Interviewer: How does a nanobody grip a surface that mixes exposed aromatic rings, a polar loop and a positively charged helix?

Designer: That is the problem posed by this site on large ribosomal subunit protein uL18. Every structure and binding effect discussed here is a prediction from computation, not a measurement.

Interviewer: The target sequence is: MISKPDKNKTRQKRHTRVRGKISGTADCPRLNVFRSNKNIYAQLIDDVAGVTLASASTLDKEVKVEGTKVEQAQQVGALVAQRAVKAGHKVVVFDRGGYLYHGRIAALATAARENGLEF

The starting nanobody is: QVQLVETGGGLVQAGGSLRLSCAASGRTSSFELMAWFRQAPGTEREFVALISYEGMIMYADSVKGRFVISRDNDKNMAYLQMNSLKSEDTAIYYCGAEPDDDDDDEELGPLGLYWGQGTQVTVSS

Backbone model:
């Protein structure tokens, strides 16, 4: 047996610790990013009300998954920003979810800024 | 290997409720994400809801406020409580699960998810 579940629990634990410092409100929601091996997810959260204000991911039909993971992240960032702006949000606080600001995370954030979010 | 089995589908009148369950089995115990999709005849499979291991939840706009997703990480179970059902909710509902590691031996469907066989939900007027 070579199956080792420890990696998943370690990553989950690290992700949870970093999030505990960042909180969103209706006036300045939290742009949360979650990255898995295959997909990337973004959601705009009002932590006070406990609601998601906008969201997007590679599971959305609007995201073309034929490109690179970076190109997919760009689409998700653009889509969540477009949805957030349509819902009346502009200034947000970025929560990179414990990931380094690099690669897919940076691509998502850059596309979100280019599509109207400020952070 | 990994198997996903959906249960809880059936026939229900509009305005009613159903609860779907998805049981994941196999050697892996860690799914980063569990999700529900649905497909009506003649349409593309569409996203319904997802929940991550740590409890991140997302819904499609068409079900927000009516459906509630949850999971039991210890049992590798995901649930979809479907309330205020409408005729347009009629579809085959599929459970999807994303493995948490980069070493999966089998890629069965789009988006890099393991997929169940689906369960039929029919909402009559």
């Amino acid at each position: 047996m070579i199956s080792k579940p420890d990696k998943n629990k370690t990553r989950q634990k690290r992700h949870t610790r970093v999030r505990g410092k960042i909180s969103g409100t209706a006036d300045c929601p939290r742009l949360n990013v979650f990255r898995s091996n295959k997909n990337i997810y973004a959601q705009l959260i009002d932590d006070v009300a406990g609601v998601t204000l906008a969201s997007a991911s590679t599971l959305d039909k609007e995201v073309k998954v034929e490109g690179t993971k970076v190109e997919q992240a760009q689409q998700v960032g653009a889509l969540v920003a477009q949805r957030a702006v349509k819902a009346g949000h502009k200034v947000v606080v970025f929560d990179r979810g414990g990931y380094l600001y690099h690669g897919r995370i940076a691509a998502l954030a850059t596309a979100a800024r280019e599509n109207g979010l400020e952070f | 290997q990994v198997q996903l089995v959906e249960t809880g589908g059936g026939l229900v009148q509009a305005g009613g409720s159903l609860r779907l369950s998805c049981a994941a089995s196999g050697r892996t115990s860690s799914f980063e994400l569990m999700a529900w999709f649905r497909q009506a005849p003649g349409t593309e499979r569409e996203f319904v809801a997802l929940i991550s291991y740590e409890g991140m939840i997302m819904y499609a706009d068409s079900v927000k406020g009516r459906f509630v997703i949850s999971r039991d990480n210890d049992k590798n179970m995901a649930y979809l409580q479907m309330n205020s059902l409408k005729s347009e909710d009629t579809a085959i509902y599929y459970c999807g699960a994303e493995p948490d590691d980069d070493d999966d031996d089998e890629e069965l469907g789009p988006l890099g998810l393991y997929w169940g066989q689906g369960t039929q939900v029919t909402v009559s007027s």

Residues are numbered sequentially along each chain, without an antibody scheme. Each mutant faces the incumbent, the best design so far. What do the binder's D100→H and L111→N do, both in CDR3?

Designer: D100 grazes target N8 and R11, while L111 rests on target L59 and hydrogen-bonds through its backbone to N39. The mutant scores below the incumbent. It has no reliable binding pose, and either mutation could be responsible.

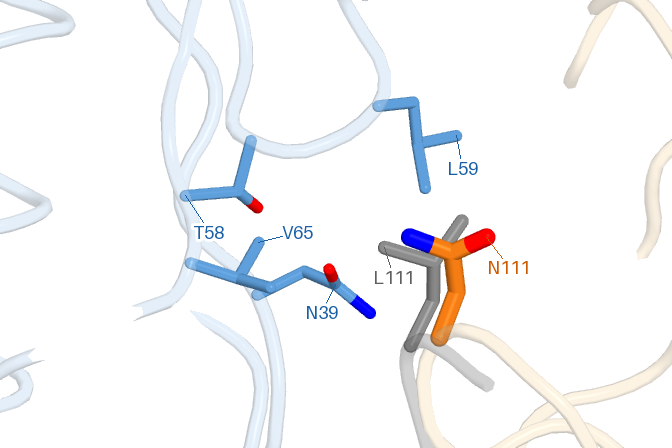
L111→N near target N39, T58, L59 and V65, with the old side chain gray, the new one orange and target residues blue. Throughout, dashed lines are the polar contacts of just the one model drawn; some don't hold up in repeat predictions, and the text doesn't count them.

Interviewer: And G109→N, in the same loop?

Designer: G109 has no lasting target contact, yet the mutation is predicted to be very harmful. No convincing pose emerges. Perhaps the loop needs a backbone shape that glycine adopts most easily.

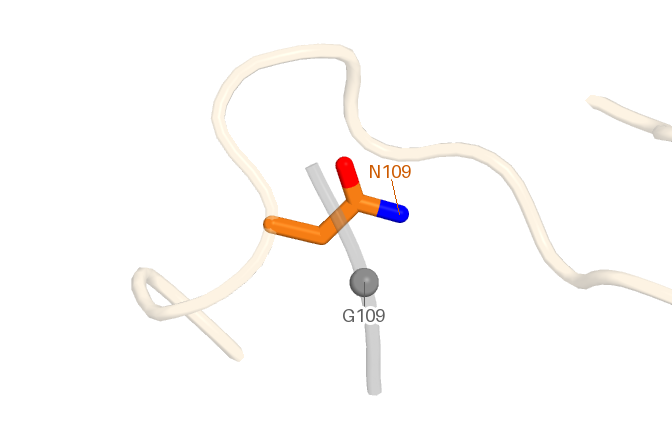
G109→N, with no target residue close enough to draw.

Interviewer: What about R27→E with G112→L?

Designer: R27 in CDR1 lies against target M1, and G112 in CDR3 brushes target K38. This mutant scores far below the incumbent. Its placement is uncertain, and I cannot separate the charge reversal from the lost glycine.

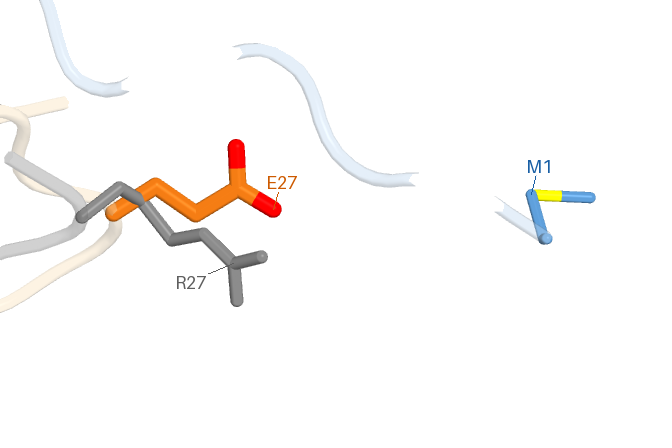
R27→E beside target M1.

Interviewer: Suppose R27→D comes with L33→F?

Designer: Besides R27's contact with target M1, that alters L33, a CDR1 residue lying on target Y41. The pair is predicted to be very harmful, again leaving no dependable pose. An acid at 27 may be unwelcome, or phenylalanine too large at 33.

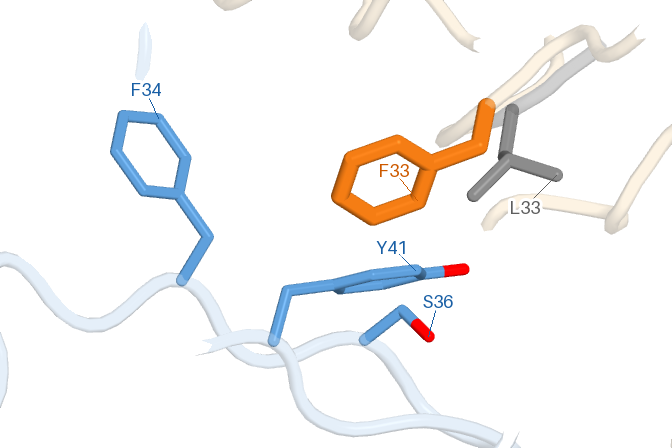
L33→F near target F34, S36 and Y41.

Interviewer: How do Y53→L and L111→H fare?

Designer: Y53 in CDR2 leans on target Q12, and L111 meets target N39 and L59. The mutant scores above the incumbent and replaces it. L53 makes no persistent contact, while H111 keeps both of leucine's and adds a hydrogen bond to the target's T58 backbone. A ring that both packs and hydrogen-bonds plausibly suits this spot, though neither mutation is tested alone.

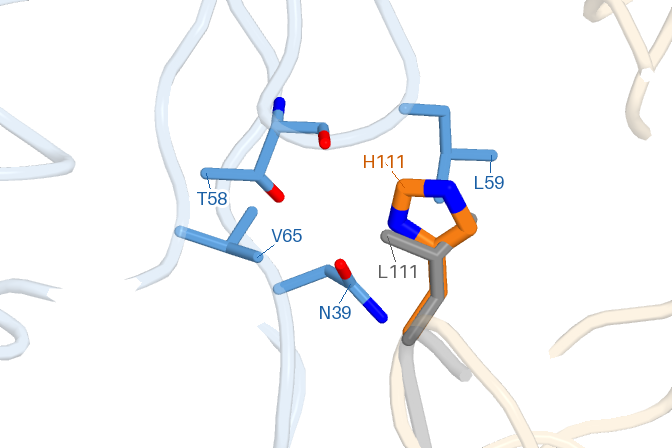
L111→H near target N39, T58, L59 and V65.

Interviewer: What happens with E106→P?

Designer: E106 sits in CDR3 without a stable target contact. The mutation is predicted to be helpful and is carried forward. Proline makes no stable contact either, so it may act by stiffening the loop or thinning its crowded negative charges.

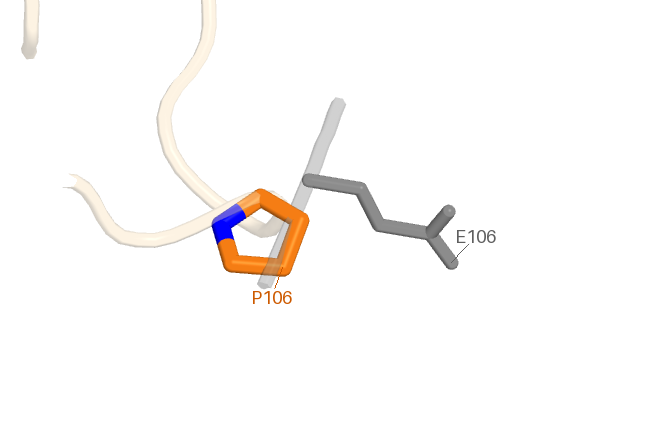
E106→P, with no target residue within drawing range.

Interviewer: And L53→I?

Designer: L53 has no regular partner on the target. The swap is predicted to be harmless but no gain, so leucine stays. Isoleucine is equally unengaged, which probably makes the branching unimportant.

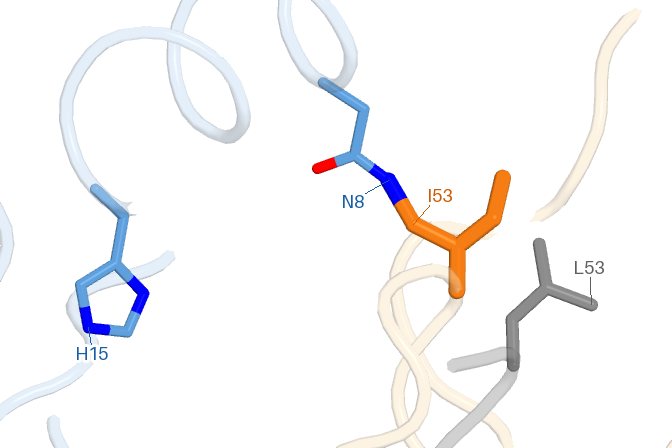
L53→I near target N8 and H15.

Interviewer: What of S52→Y with M56→F, in CDR2?

Designer: S52 touches target F34, and M56 spans target F34, Y41 and Q43. Together they score below the incumbent. Both rings retain those partners, binder E32 regains a salt bridge it had in the starting design, to target R11, and L53 reaches target N8. The contacts don't explain the decline.

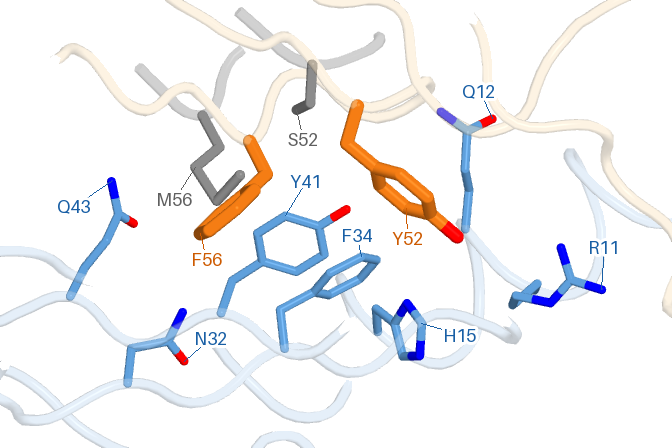
S52→Y and M56→F near target residues including R11, F34, Y41 and Q43.

Interviewer: Then L50→I with I57→G?

Designer: Also in CDR2, L50 sits against target Y41, and I57's backbone hydrogen-bonds to target Q43. The combination is predicted to be very harmful. I50 additionally reaches target L59, but the pose moves and G57's backbone bonds to target T52 instead. Binder M56 leaves F34 and Y41, and M58 leaves A56. Losing that aromatic coverage is a likely cost, whichever mutation causes it.

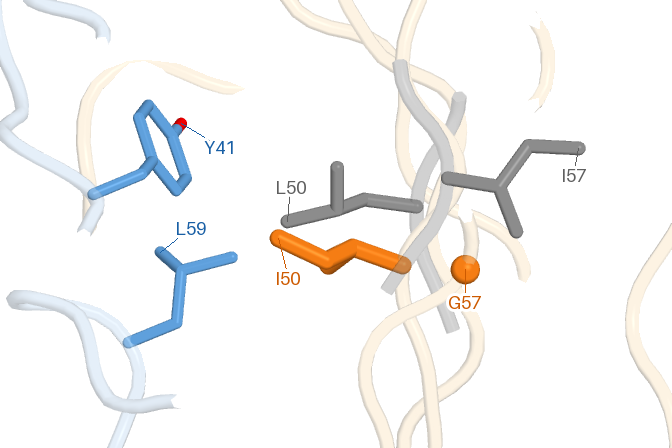
L50→I and I57→G, with target Y41 and L59.

Interviewer: How about L53→H with M56→Y?

Designer: L53 is largely free of the target, whereas M56 covers its F34, Y41 and Q43. The mutant scores below the incumbent. H53 stays unengaged, Y56 keeps methionine's partners and adds a hydrogen bond to Q43, and binder M58 loses target A56. A rigid ring may fit less well than methionine, although both rings tried at 56 come with another mutation.

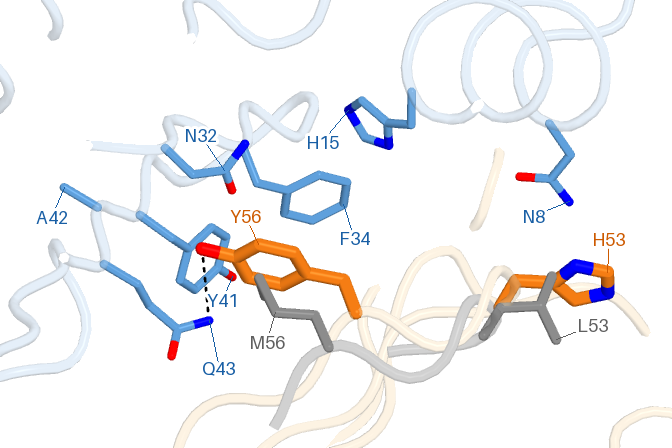
L53→H and M56→Y near target residues including H15, F34, Y41 and Q43.

Interviewer: What does L50→F do alone?

Designer: It enlarges a side chain resting on target Y41, and is predicted to be harmful. F50 touches both Y41 and L59, and binder E32 gains target S36, but M58 slips off target A56. The extra bulk may disturb neighboring packing.

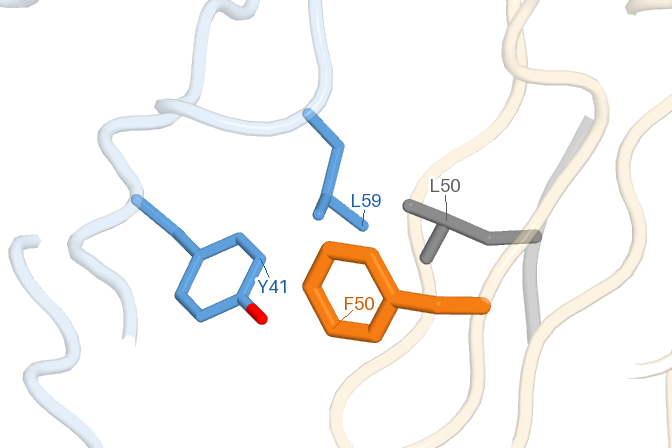
L50→F beside target Y41 and L59.

Interviewer: And M56→S?

Designer: That shortens the methionine lying across target F34, Y41 and Q43. It scores below the incumbent. Serine only skims F34, and binder E32's new contact with target S36 apparently cannot compensate. This patch seems to need a longer nonpolar side chain.

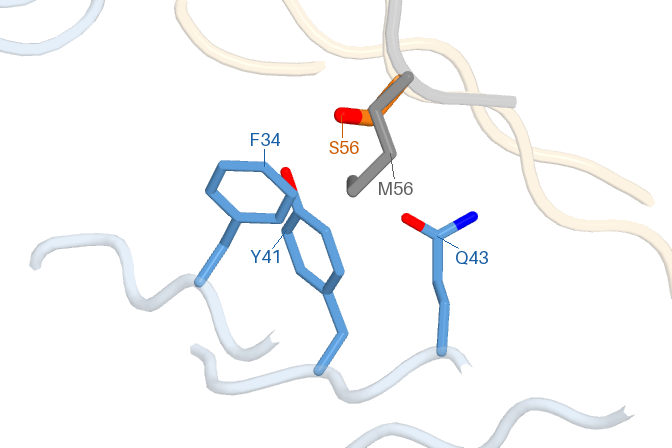
M56→S near target F34, Y41 and Q43.

Interviewer: Where does L33→I land?

Designer: L33 contacts target Y41. The mutation is predicted to be helpful, and this mutant becomes the incumbent. Isoleucine has the same partner, so I can only infer that its earlier branching fits more snugly or steadies CDR1.

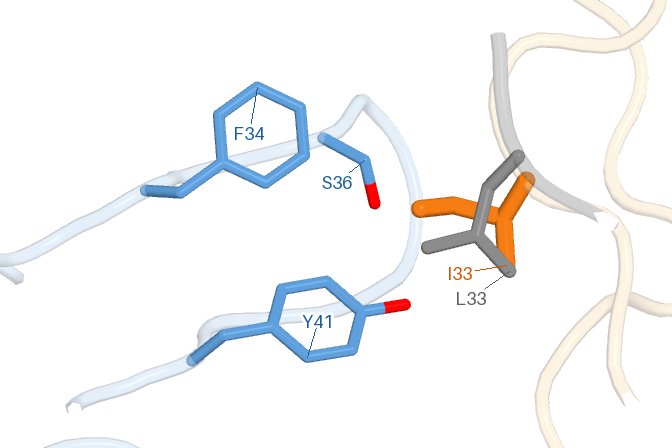
L33→I near target F34, S36 and Y41.

Interviewer: What about E98→R, in CDR3?

Designer: E98 hydrogen-bonds to target S36 and N39 and to the backbone of N37 and K38, and also lies against K38. The mutant scores far below the incumbent. Arginine keeps only the K38 packing, and binder D101 loses its backbone bond to N37. This target loop appears to offer hydrogen-bond donors, which suit a carboxylate but not another donor.

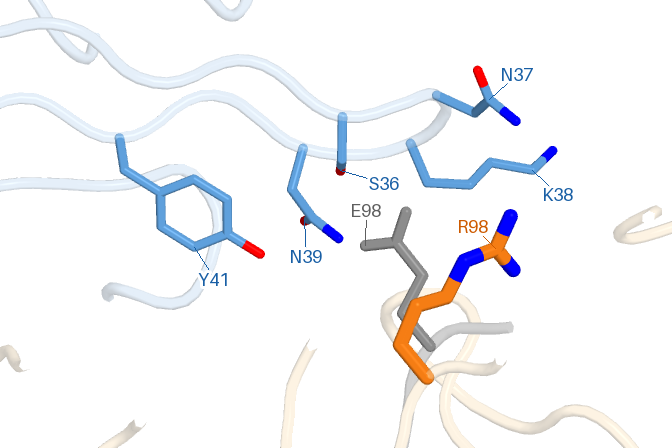
E98→R near target S36, N37, K38, N39 and Y41.

Interviewer: And M58→Q?

Designer: M58 in CDR2 stretches over target Y41, Q43, S55 and A56. The mutant scores level with the incumbent and is not kept. Glutamine holds Q43 and S55, gives up Y41 and A56, and hydrogen-bonds to the target's A42 backbone, while binder L50 gains target L59. Those gains seem to balance the lost packing.

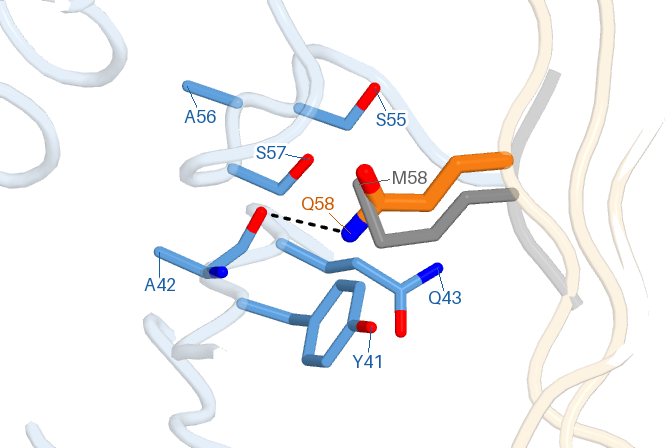
M58→Q among target Y41, A42, Q43, S55, A56 and S57.

Interviewer: Next door, what does Y59→F do?

Designer: Y59 has only a glancing contact with target S55. Removing its hydroxyl is predicted to be harmless, without benefit, so tyrosine remains. Phenylalanine makes the same faint contact, suggesting the hydroxyl contributes little.

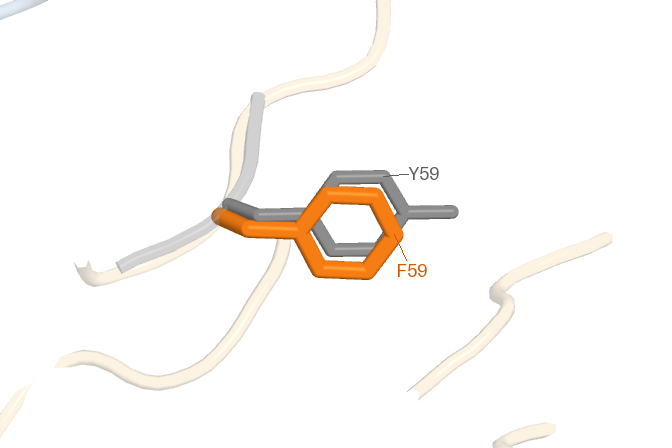
Y59→F, with no target residue near enough to show.

Interviewer: How do D101→T and D103→E compare, back in CDR3?

Designer: D101's backbone bonds to target N37, and D103 just brushes target K38. The pair scores about even with the incumbent, which stands. T101 preserves the bond, presumably because it needs no particular side chain, and E103 has no lasting contact.

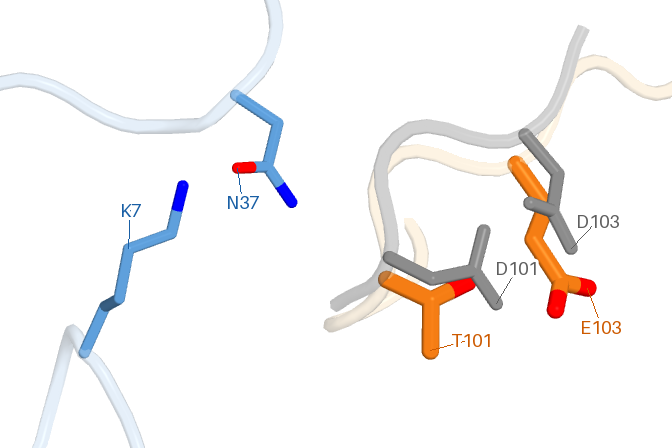
D101→T and D103→E, with target K7 and N37.

Interviewer: And D104→Q?

Designer: D104 also grazes target K38. The mutation is predicted to be neutral and is not adopted. Glutamine loses that touch, so this charge probably adds little.

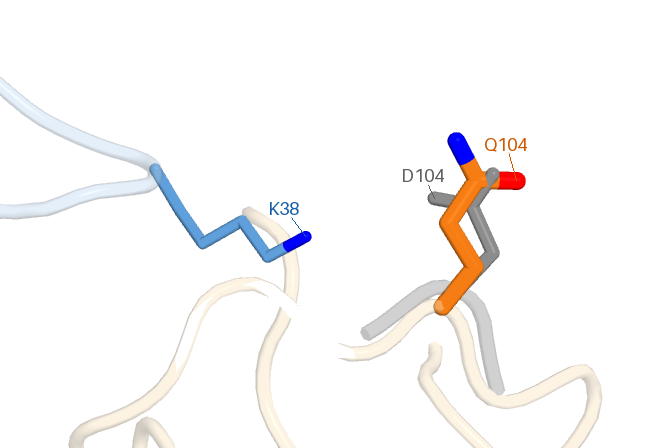
D104→Q near target K38.

Interviewer: Which design comes out best overall?

Designer: The one carrying L33→I, Y53→L, E106→P and L111→H. It scores far above the start, with a confidently predicted interface.

Its sequence is: QVQLVETGGGLVQAGGSLRLSCAASGRTSSFEIMAWFRQAPGTEREFVALISLEGMIMYADSVKGRFVISRDNDKNMAYLQMNSLKSEDTAIYYCGAEPDDDDDDPELGPHGLYWGQGTQVTVSS

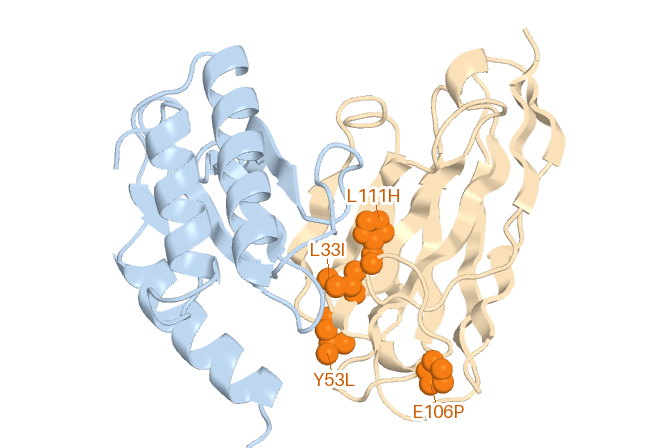
The final complex, with the target pale blue, the binder pale orange and side chains that differ from the start as orange spheres.

Interviewer: So what does this target want from a binder?

Designer: The predictions favor moderately sized nonpolar side chains over the target's F34 and Y41: isoleucine at binder position 33, leucine at 50 and methionine at 56. Position 58 accepts methionine or glutamine. They favor glutamate at 98, accepting hydrogen bonds from the target's S36 to N39 loop, and backbone bonds from 57, 101 and 111 to target Q43, N37 and N39.

In the final model, H111 bonds to target T58 and joins framework F37 and F47 around target L59, while binder E54 and E46 form salt bridges with target R11 and K61. Within CDR3, the predictions prefer proline at 106 and glycine at 109, although neither holds the target directly.

They argue against arginine at 98, serine at 56 and phenylalanine at 50. Aromatic rings at 33, 52 and 56, acids at 27, glycine at 57 and leucine at 112 are also suspect, but appear only in paired mutations.